# Reading side-chain replacements in a minibinder against a DUF4145 protein

A lysine stands out on the binding face of this DUF4145 domain-containing protein. It sits one helical turn from an aspartate, so an approaching binder meets opposite charges side by side, with hydrophobic patches nearby.

Target sequence: MPDFVNRYYQEALRCISAEAPSGAATLFRKTIHAIAIHYDIAEVDDNMSIYKMLQKLKDEGEINEKLRKSLNGVKDLGNDGAHINENEPDMEQAVRLKGMIDSVLSATVIADQQLEATREDHPNEYTDDSSDK

Starting binder, 73 residues, contacting the target through two helices: SSDAIEKWWEKLFDKMFEAQEKLIEMFKKVKDKGGSSEALLKVVEAYDKTVAEIQREAAKELEKILKAMEANN

Modelled complex:
């Protein structure tokens, strides 16, 4: 896992441990943004929504449609935690978001580490399969 | 080849979704019984151990798939 992705993820876990669900949700959203930066889909100051980042991750083959749809189901969870609003997440909602983030991390980071270990150099535009024609 | 990788993704996501459903079920049960913060965090910890096992197994399976594809060249 890239260091800056892991940093946001670990901060989010500390918020879970402290029962701070708004902080956890904000940092899990930053974890998605960091993953998108890692795949060159987004940049640090990007205005791209998390929803659009997930769509691009799916289009690049880093997640599938089933996972993308599941993450869309929690998109209202973890509204910007910097502002007080009626839809502040509770611990159950933060834990749901953690589960979805863990799925994204498993799909993307594990796959990348194994592909890098095999030294595949023949991607076309996307790398669904490093040995395809 | 690509069928093996697609099957690998489906198996990974199915296992992850099962772990998530268990996490939420256990979290709710502990919360409904008036469980302490320590008890809730233990549910999350048990889930984290399950995820680590799923990830370790998935990584080993992917390595075998990639080696088999390499060996067929």
């Amino acid at each position: 896992m890239p260091d800056f992705v892991n940093r946001y993820y670990q901060e989010a876990l500390r918020c879970i441990s402290a029962e701070a669900p708004s902080g956890a949700a904000t940092l899990f959203r930053k974890t998605i943004h960091a993953i998108a930066i890692h795949y060159d889909i987004a940049e640090v100051d990007d205005n791209m929504s998390i929803y659009k980042m997930l769509q691009k991750l799916k289009d690049e083959g880093e997640i599938n449609e089933k996972l993308r749809k599941s993450l869309n189901g929690v998109k209202d969870l973890g509204n910007d935690g910097a502002h007080i609003n009626e839809n502040e997440p509770d611990m159950e909602q933060a834990v749901r978001l953690k589960g979805m983030i863990d799925s994204v991390l498993s799909a993307t980071v594990i796959a990348d580490q194994q592909l890098e270990a095999t030294r595949e150099d023949h991607p076309n535009e996307y790398t669904d399969d490093s040995s395809d024609k | 080849s690509s069928d093996a990788i697609e099957k690998w993704w489906e198996k990974l996501f199915d296992k992850m979704f099962e772990a998530q459903e268990k996490l939420i079920e256990m979290f709710k049960k502990v919360k409904d019984k008036g469980g302490s913060s320590e008890a809730l965090l233990k549910v999350v910890e048990a889930y984290d151990k399950t995820v680590a096992e799923i990830q370790r197994e998935a990584a080993k399976e992917l390595e075998k798939i990639l080696k088999a594809m390499e060996a067929n060249n």

All structures and binding effects here come from computation, and none is an experimental finding. Replacements are always in the binder, and each mutant is compared with the parent, meaning the best design so far.

## p.Ser37Asp

The p.Ser37Asp replacement is expected to hurt. Ser37, on the binder's second helix, hydrogen-bonds to Glu19 in a target loop. Aspartate trades that bond for a close approach between negative charges, the likely cause.

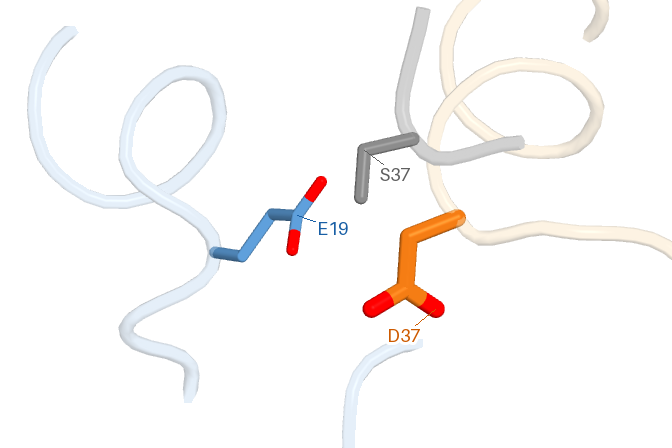
Close-up of p.Ser37Asp beside target Glu19, with the old side chain gray, the new one orange and target residues blue. Throughout, dashed lines are the polar contacts of just the one model drawn; the text follows the consensus of the predictions, so the two can differ.

## p.Phe17Leu and p.Glu70Lys

Together, p.Phe17Leu and p.Glu70Lys are expected to help, and this mutant becomes the parent. On the first helix, Phe17 lies against target Lys66 and Leu67, whereas leucine only grazes target Leu67 and Ser70. Near the binder's C-terminus, Glu70 has no lasting partner, while lysine brushes target Asp121. The charge reversal may suit that acidic neighbor, but neither replacement is tested alone.

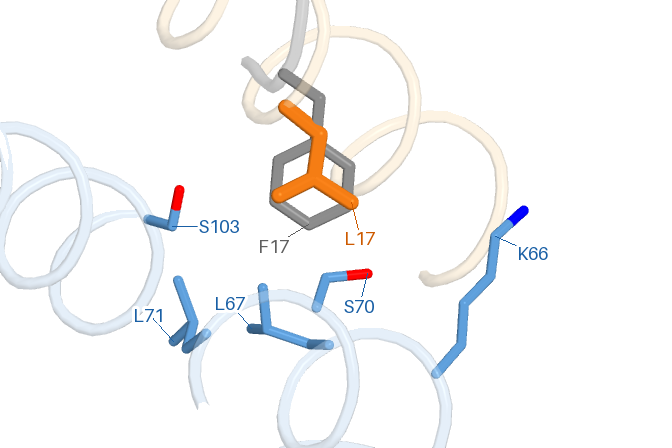
Position 17 in p.Phe17Leu, with target Lys66, Leu67 and Ser70.

## p.Ala59Lys and p.Lys70Met

Combining p.Ala59Lys with p.Lys70Met is expected to make little difference. Ala59, on the second helix, skims target Ile110 and Gln114, and lysine skims only the latter. Met70 settles against target Thr118 without evident benefit.

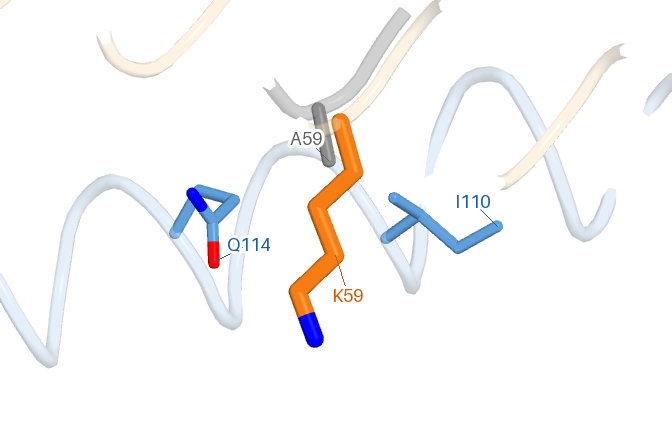
The p.Ala59Lys site with target Ile110 and Gln114.

## p.Leu66Gly and p.Lys70Phe

No real change is expected from p.Leu66Gly with p.Lys70Phe. Glycine gives up the binder leucine's packing on target Gln114, while Phe70 meets target Glu125. Binder Leu62 picks up target Ala111 and Leu115, possibly compensating.

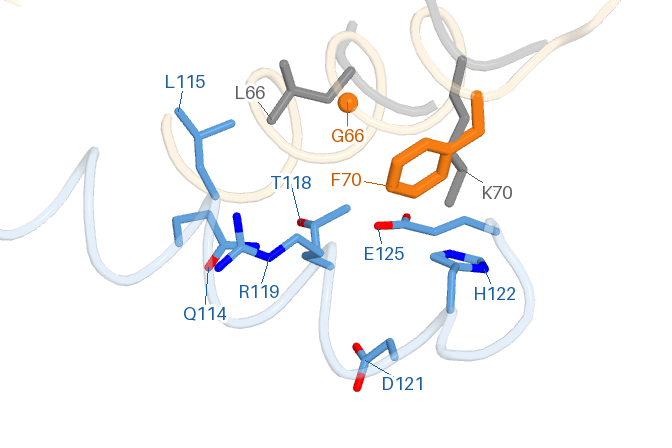
Close-up of p.Leu66Gly and p.Lys70Phe, including target Gln114, Thr118 and Glu125.

## p.Lys28Arg and p.Lys31Asn

The pair p.Lys28Arg and p.Lys31Asn is expected to be neutral. Late in the first helix, arginine preserves both Lys28's salt bridge to target Glu92 and its proximity to the like-charged target Arg96. Asn31 loses only a glancing contact with target Asp90.

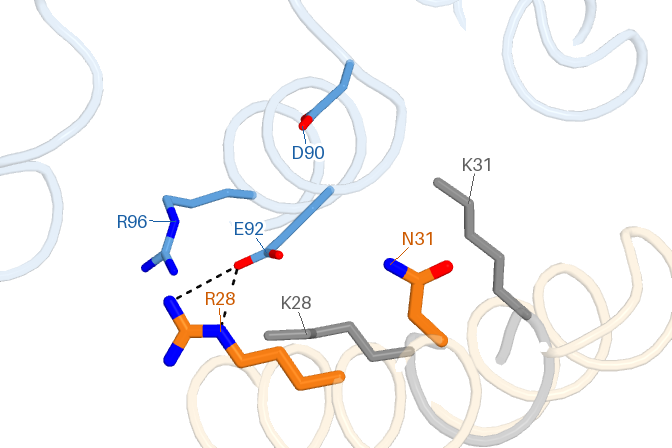
The p.Lys28Arg and p.Lys31Asn sites with target Asp90, Glu92 and Arg96.

## p.Leu23Tyr

With p.Leu23Tyr, the change is expected to hurt badly. Leu23 makes a hydrophobic contact from the first helix to target Val95. The mutant cannot be placed reliably on the target, so crowding by the larger, polar-tipped ring is only an inference.

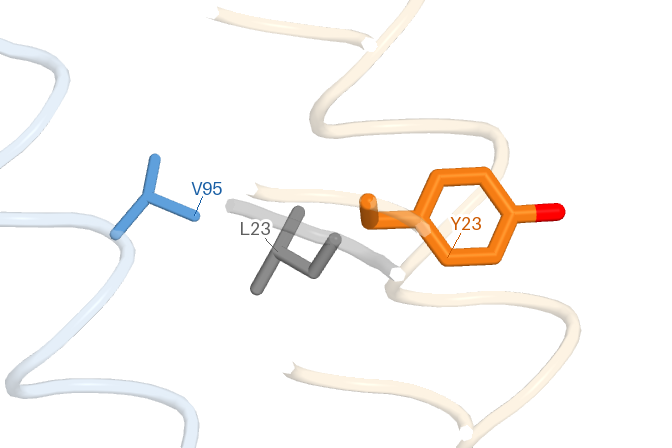
Close-up of p.Leu23Tyr with target Val95.

## p.Lys70Tyr

Swapping in p.Lys70Tyr is expected to leave binding about level. The ring reaches target His122 and Tyr126, where lysine merely brushes target Asp121. Extra contact at this end of the interface apparently buys little.

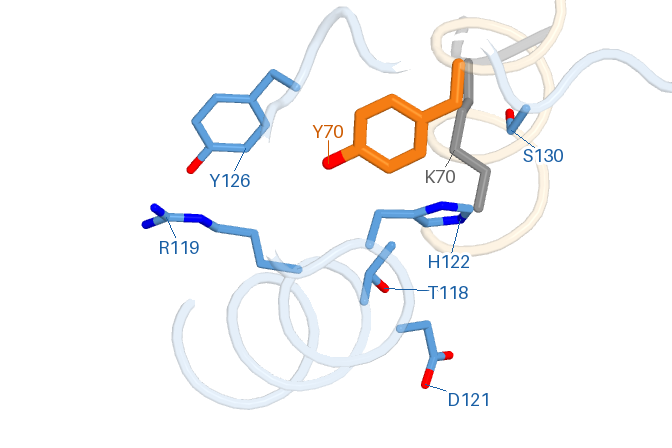
The p.Lys70Tyr site, including target Asp121, His122 and Tyr126.

## p.Asp14Leu

The p.Asp14Leu mutant is expected to hurt binding severely. Asp14, on the first helix, forms a salt bridge with target Lys66, and leucine finds no stable partner. Binder Phe13 also leaves target Asn64, suggesting that the charge pair steadies its neighbors.

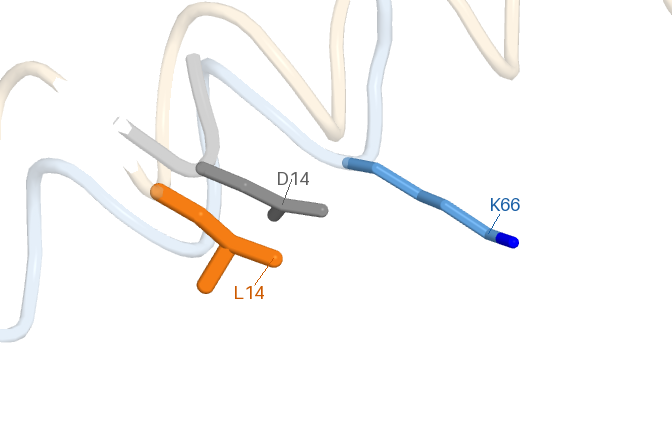
Position 14 in p.Asp14Leu, with target Lys66.

## p.Leu12Thr and p.Ala59Gln

Making p.Leu12Thr and p.Ala59Gln together is expected to hurt greatly. Leu12, on the first helix, rests on target Ser106, a contact the shorter threonine loses. Gln59 only skims target Val109 and Gln113. Lost packing is plausible, though either replacement could contribute.

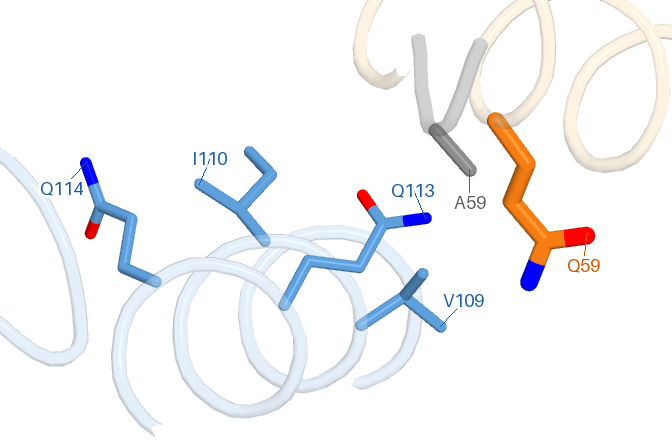
Close-up of p.Ala59Gln with target Val109, Ile110, Gln113 and Gln114.

## p.Leu23Met and p.Gln55Leu

Pairing p.Leu23Met with p.Gln55Leu is expected to hurt. Methionine retains the contact with target Val95. On the second helix, Leu55 still lies against target Ile110 but cannot reproduce glutamine's hydrogen bond to target Ser106. That loss is a reasonable suspect, although it is not isolated.

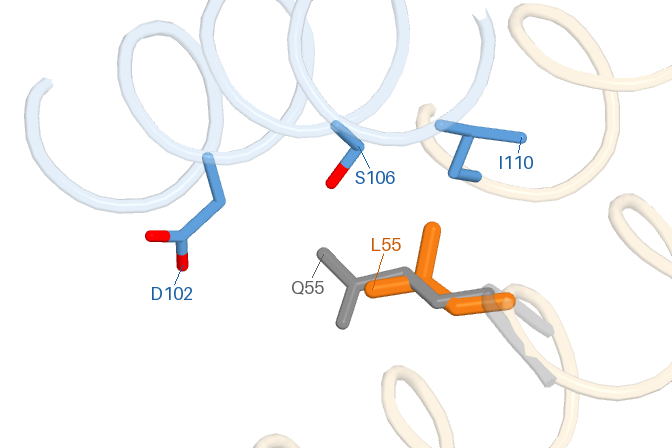
The p.Gln55Leu site with target Asp102, Ser106 and Ile110.

## p.Ala59Leu

On its own, p.Ala59Leu is expected to hurt. Leucine presses against target Ile110 and Gln114, which alanine only skims, while binder Trp8 shifts from target Ile110 to Ala111 and binder Leu41 leaves target Ser17. The added packing may disturb how the helices sit.

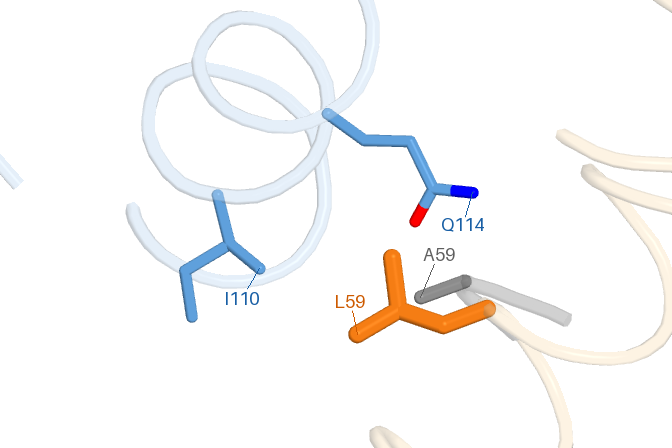
Close-up of p.Ala59Leu with target Ile110 and Gln114.

## p.Leu12Phe and p.Phe27Tyr

The combination of p.Leu12Phe and p.Phe27Tyr is expected to hurt. Phe12 extends beyond target Ser106 to Ala107 and Ile110. Farther along the first helix, Phe27 covers target Met91, Glu92 and Val95, but tyrosine keeps only Val95. The cost cannot be assigned to either ring.

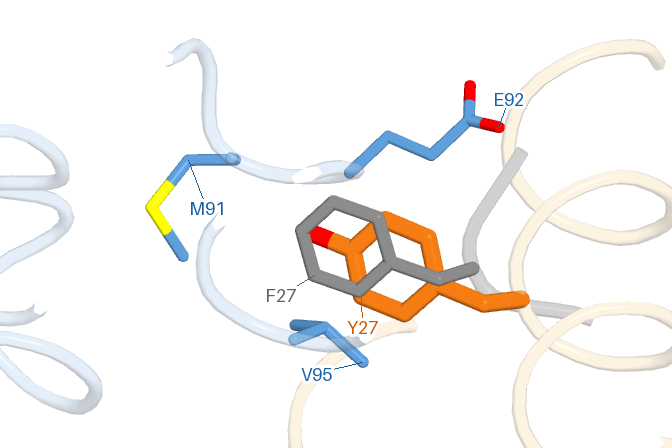
The p.Phe27Tyr site with target Met91, Glu92 and Val95.

## p.Leu12Ser

Introducing p.Leu12Ser is expected to hurt. Like threonine, serine loses the contact with target Ser106, and binder Phe13 slips off target Asn64. A small polar side chain probably supports this stretch less well than leucine.

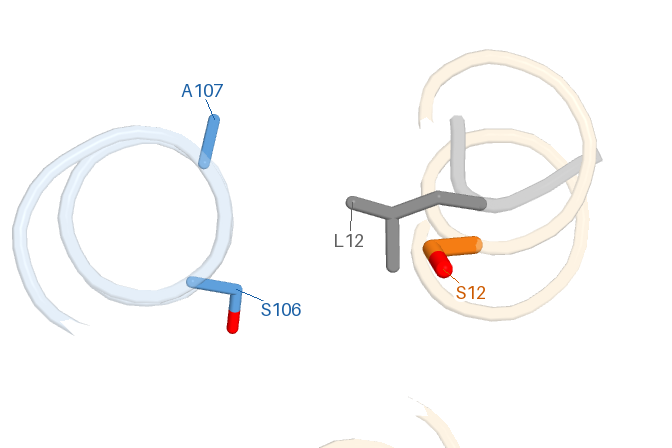
Position 12 in p.Leu12Ser, with target Ser106 and Ala107.

## p.Ile24Pro and p.Phe27Tyr

Together, p.Ile24Pro and p.Phe27Tyr are expected to help substantially, giving a new parent. Ile24 touches target Val95 and Arg96, while proline keeps only Arg96. This time Tyr27 retains target Met91, Glu92 and Val95. Binder Trp9 gains a hydrogen bond to the backbone of target Ala107, and binder Lys31 settles against target Glu92, although binder Leu12 leaves target Ser106.

Proline usually disrupts helices, and a slight bend might reseat this one. That is speculation, since proline is never tested alone.

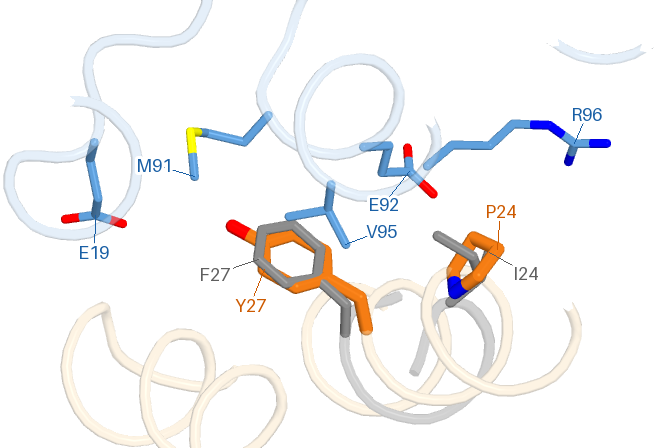
Close-up of p.Ile24Pro and p.Phe27Tyr, including target Met91, Glu92, Val95 and Arg96.

## p.Lys31Leu and p.Val44Tyr

Adding p.Lys31Leu and p.Val44Tyr is expected to hurt heavily. In the parent, Lys31 forms a salt bridge with target Glu92, and Val44, on the second helix, lies against target Lys98. The mutant has no trustworthy bound arrangement, so lost charge and excess bulk both remain possible causes.

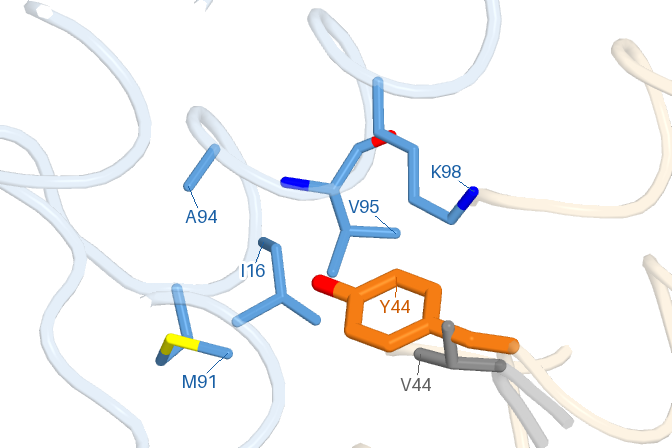
The p.Val44Tyr mutant laid onto the parent's pose, including target Ile16, Val95 and Lys98.

## p.Asp48Glu and p.Leu62Ala

Binding is expected to stay much the same with p.Asp48Glu and p.Leu62Ala. On the second helix, the longer Glu48 keeps the salt bridge to target Lys98 and avoids aspartate's close approach to target Asp102. Ala62 loses leucine's packing on target Gln114. The effects may cancel, or both may be small.

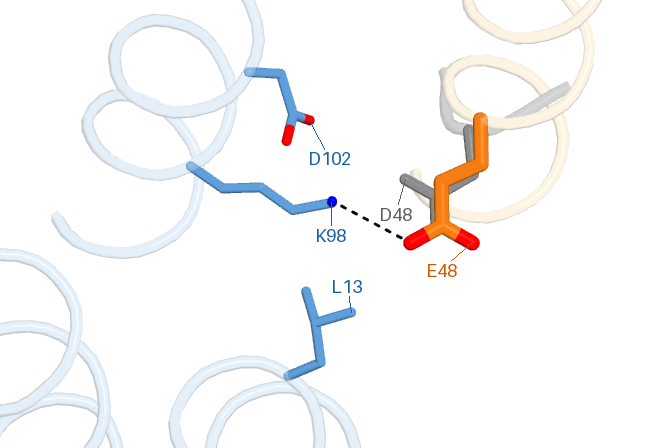
The p.Asp48Glu site, including target Lys98 and Asp102.

## p.Lys31Asp

Reversing a charge with p.Lys31Asp is expected to hurt. The salt bridge to target Glu92 disappears, and aspartate finds no substitute. The earlier neutral mutant with asparagine came from a parent lacking this bridge, so the lysine's value probably depends on context.

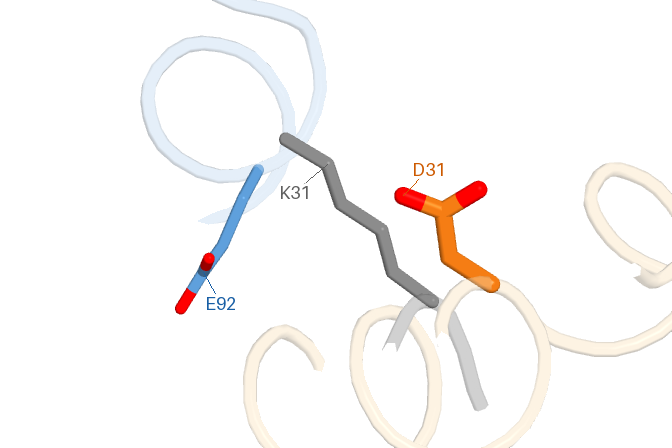
Close-up of p.Lys31Asp with target Glu92.

## p.Tyr47His

The p.Tyr47His replacement is expected to help and is carried forward. On the second helix, histidine keeps tyrosine's hydrogen bond to target Asp102 while shedding its packing against that residue and target Lys98. The backbone of binder Met16 gains a hydrogen bond to target Ser103. The smaller ring may let the helices seat better.

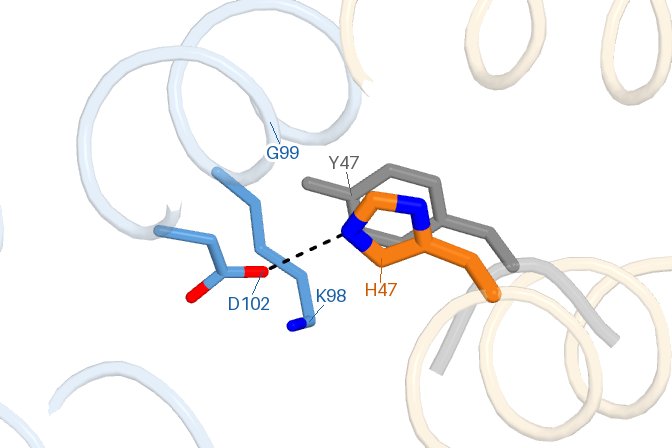
The p.Tyr47His site with target Lys98, Gly99 and Asp102.

## p.Glu10Tyr and p.Tyr27Phe

Combining p.Glu10Tyr with the reversion p.Tyr27Phe is expected to hurt. Glu10, on the first helix, has no lasting target contact, and tyrosine only grazes target Asn64. Phe27 loses target Met91, while binder Leu41 leaves target Ile16 and Ser17. This is consistent with a role for Tyr27 but does not isolate it.

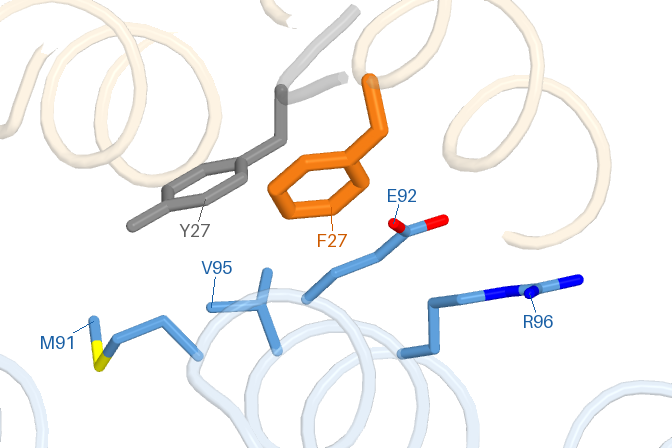
Close-up of p.Tyr27Phe with target Met91, Glu92, Val95 and Arg96.

## What this target wants from a binder

The best design carries p.Phe17Leu, p.Ile24Pro, p.Phe27Tyr, p.Tyr47His and p.Glu70Lys. Its modelled interface is confident, and it is predicted to bind far better than the starting design.

Final sequence: SSDAIEKWWEKLFDKMLEAQEKLPEMYKKVKDKGGSSEALLKVVEAHDKTVAEIQREAAKELEKILKAMKANN

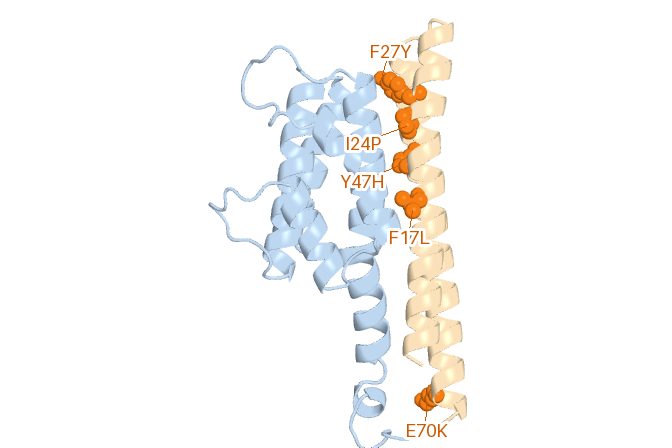
The whole final complex, with the target pale blue, the binder pale orange and side chains that differ from the start as orange spheres.

The predictions favor matched charges: binder Asp14 for target Lys66, Lys31 for target Glu92, and an acid at position 48 for target Lys98. They also favor hydrogen-bonding side chains, with Ser37 facing target Glu19, the compact His47 facing target Asp102, and probably Gln55 facing target Ser106.

For packing, they favor leucine at binder positions 12 and 23, alanine at 59, and Pro24 together with Tyr27 by the target's Met91 to Arg96 stretch. Binder Trp8, Trp9, Phe13, Met16 and Gln20 also line the interface but are never varied, while position 70 tolerates several side chains.

The predictions argue against acids at binder positions 31 and 37, a hydrophobic replacement for Asp14, small polar residues at 12, tyrosine at 23 and leucine at 59. Added contact alone is a poor guide on this surface, where suitable size and polar pairing appear to matter more.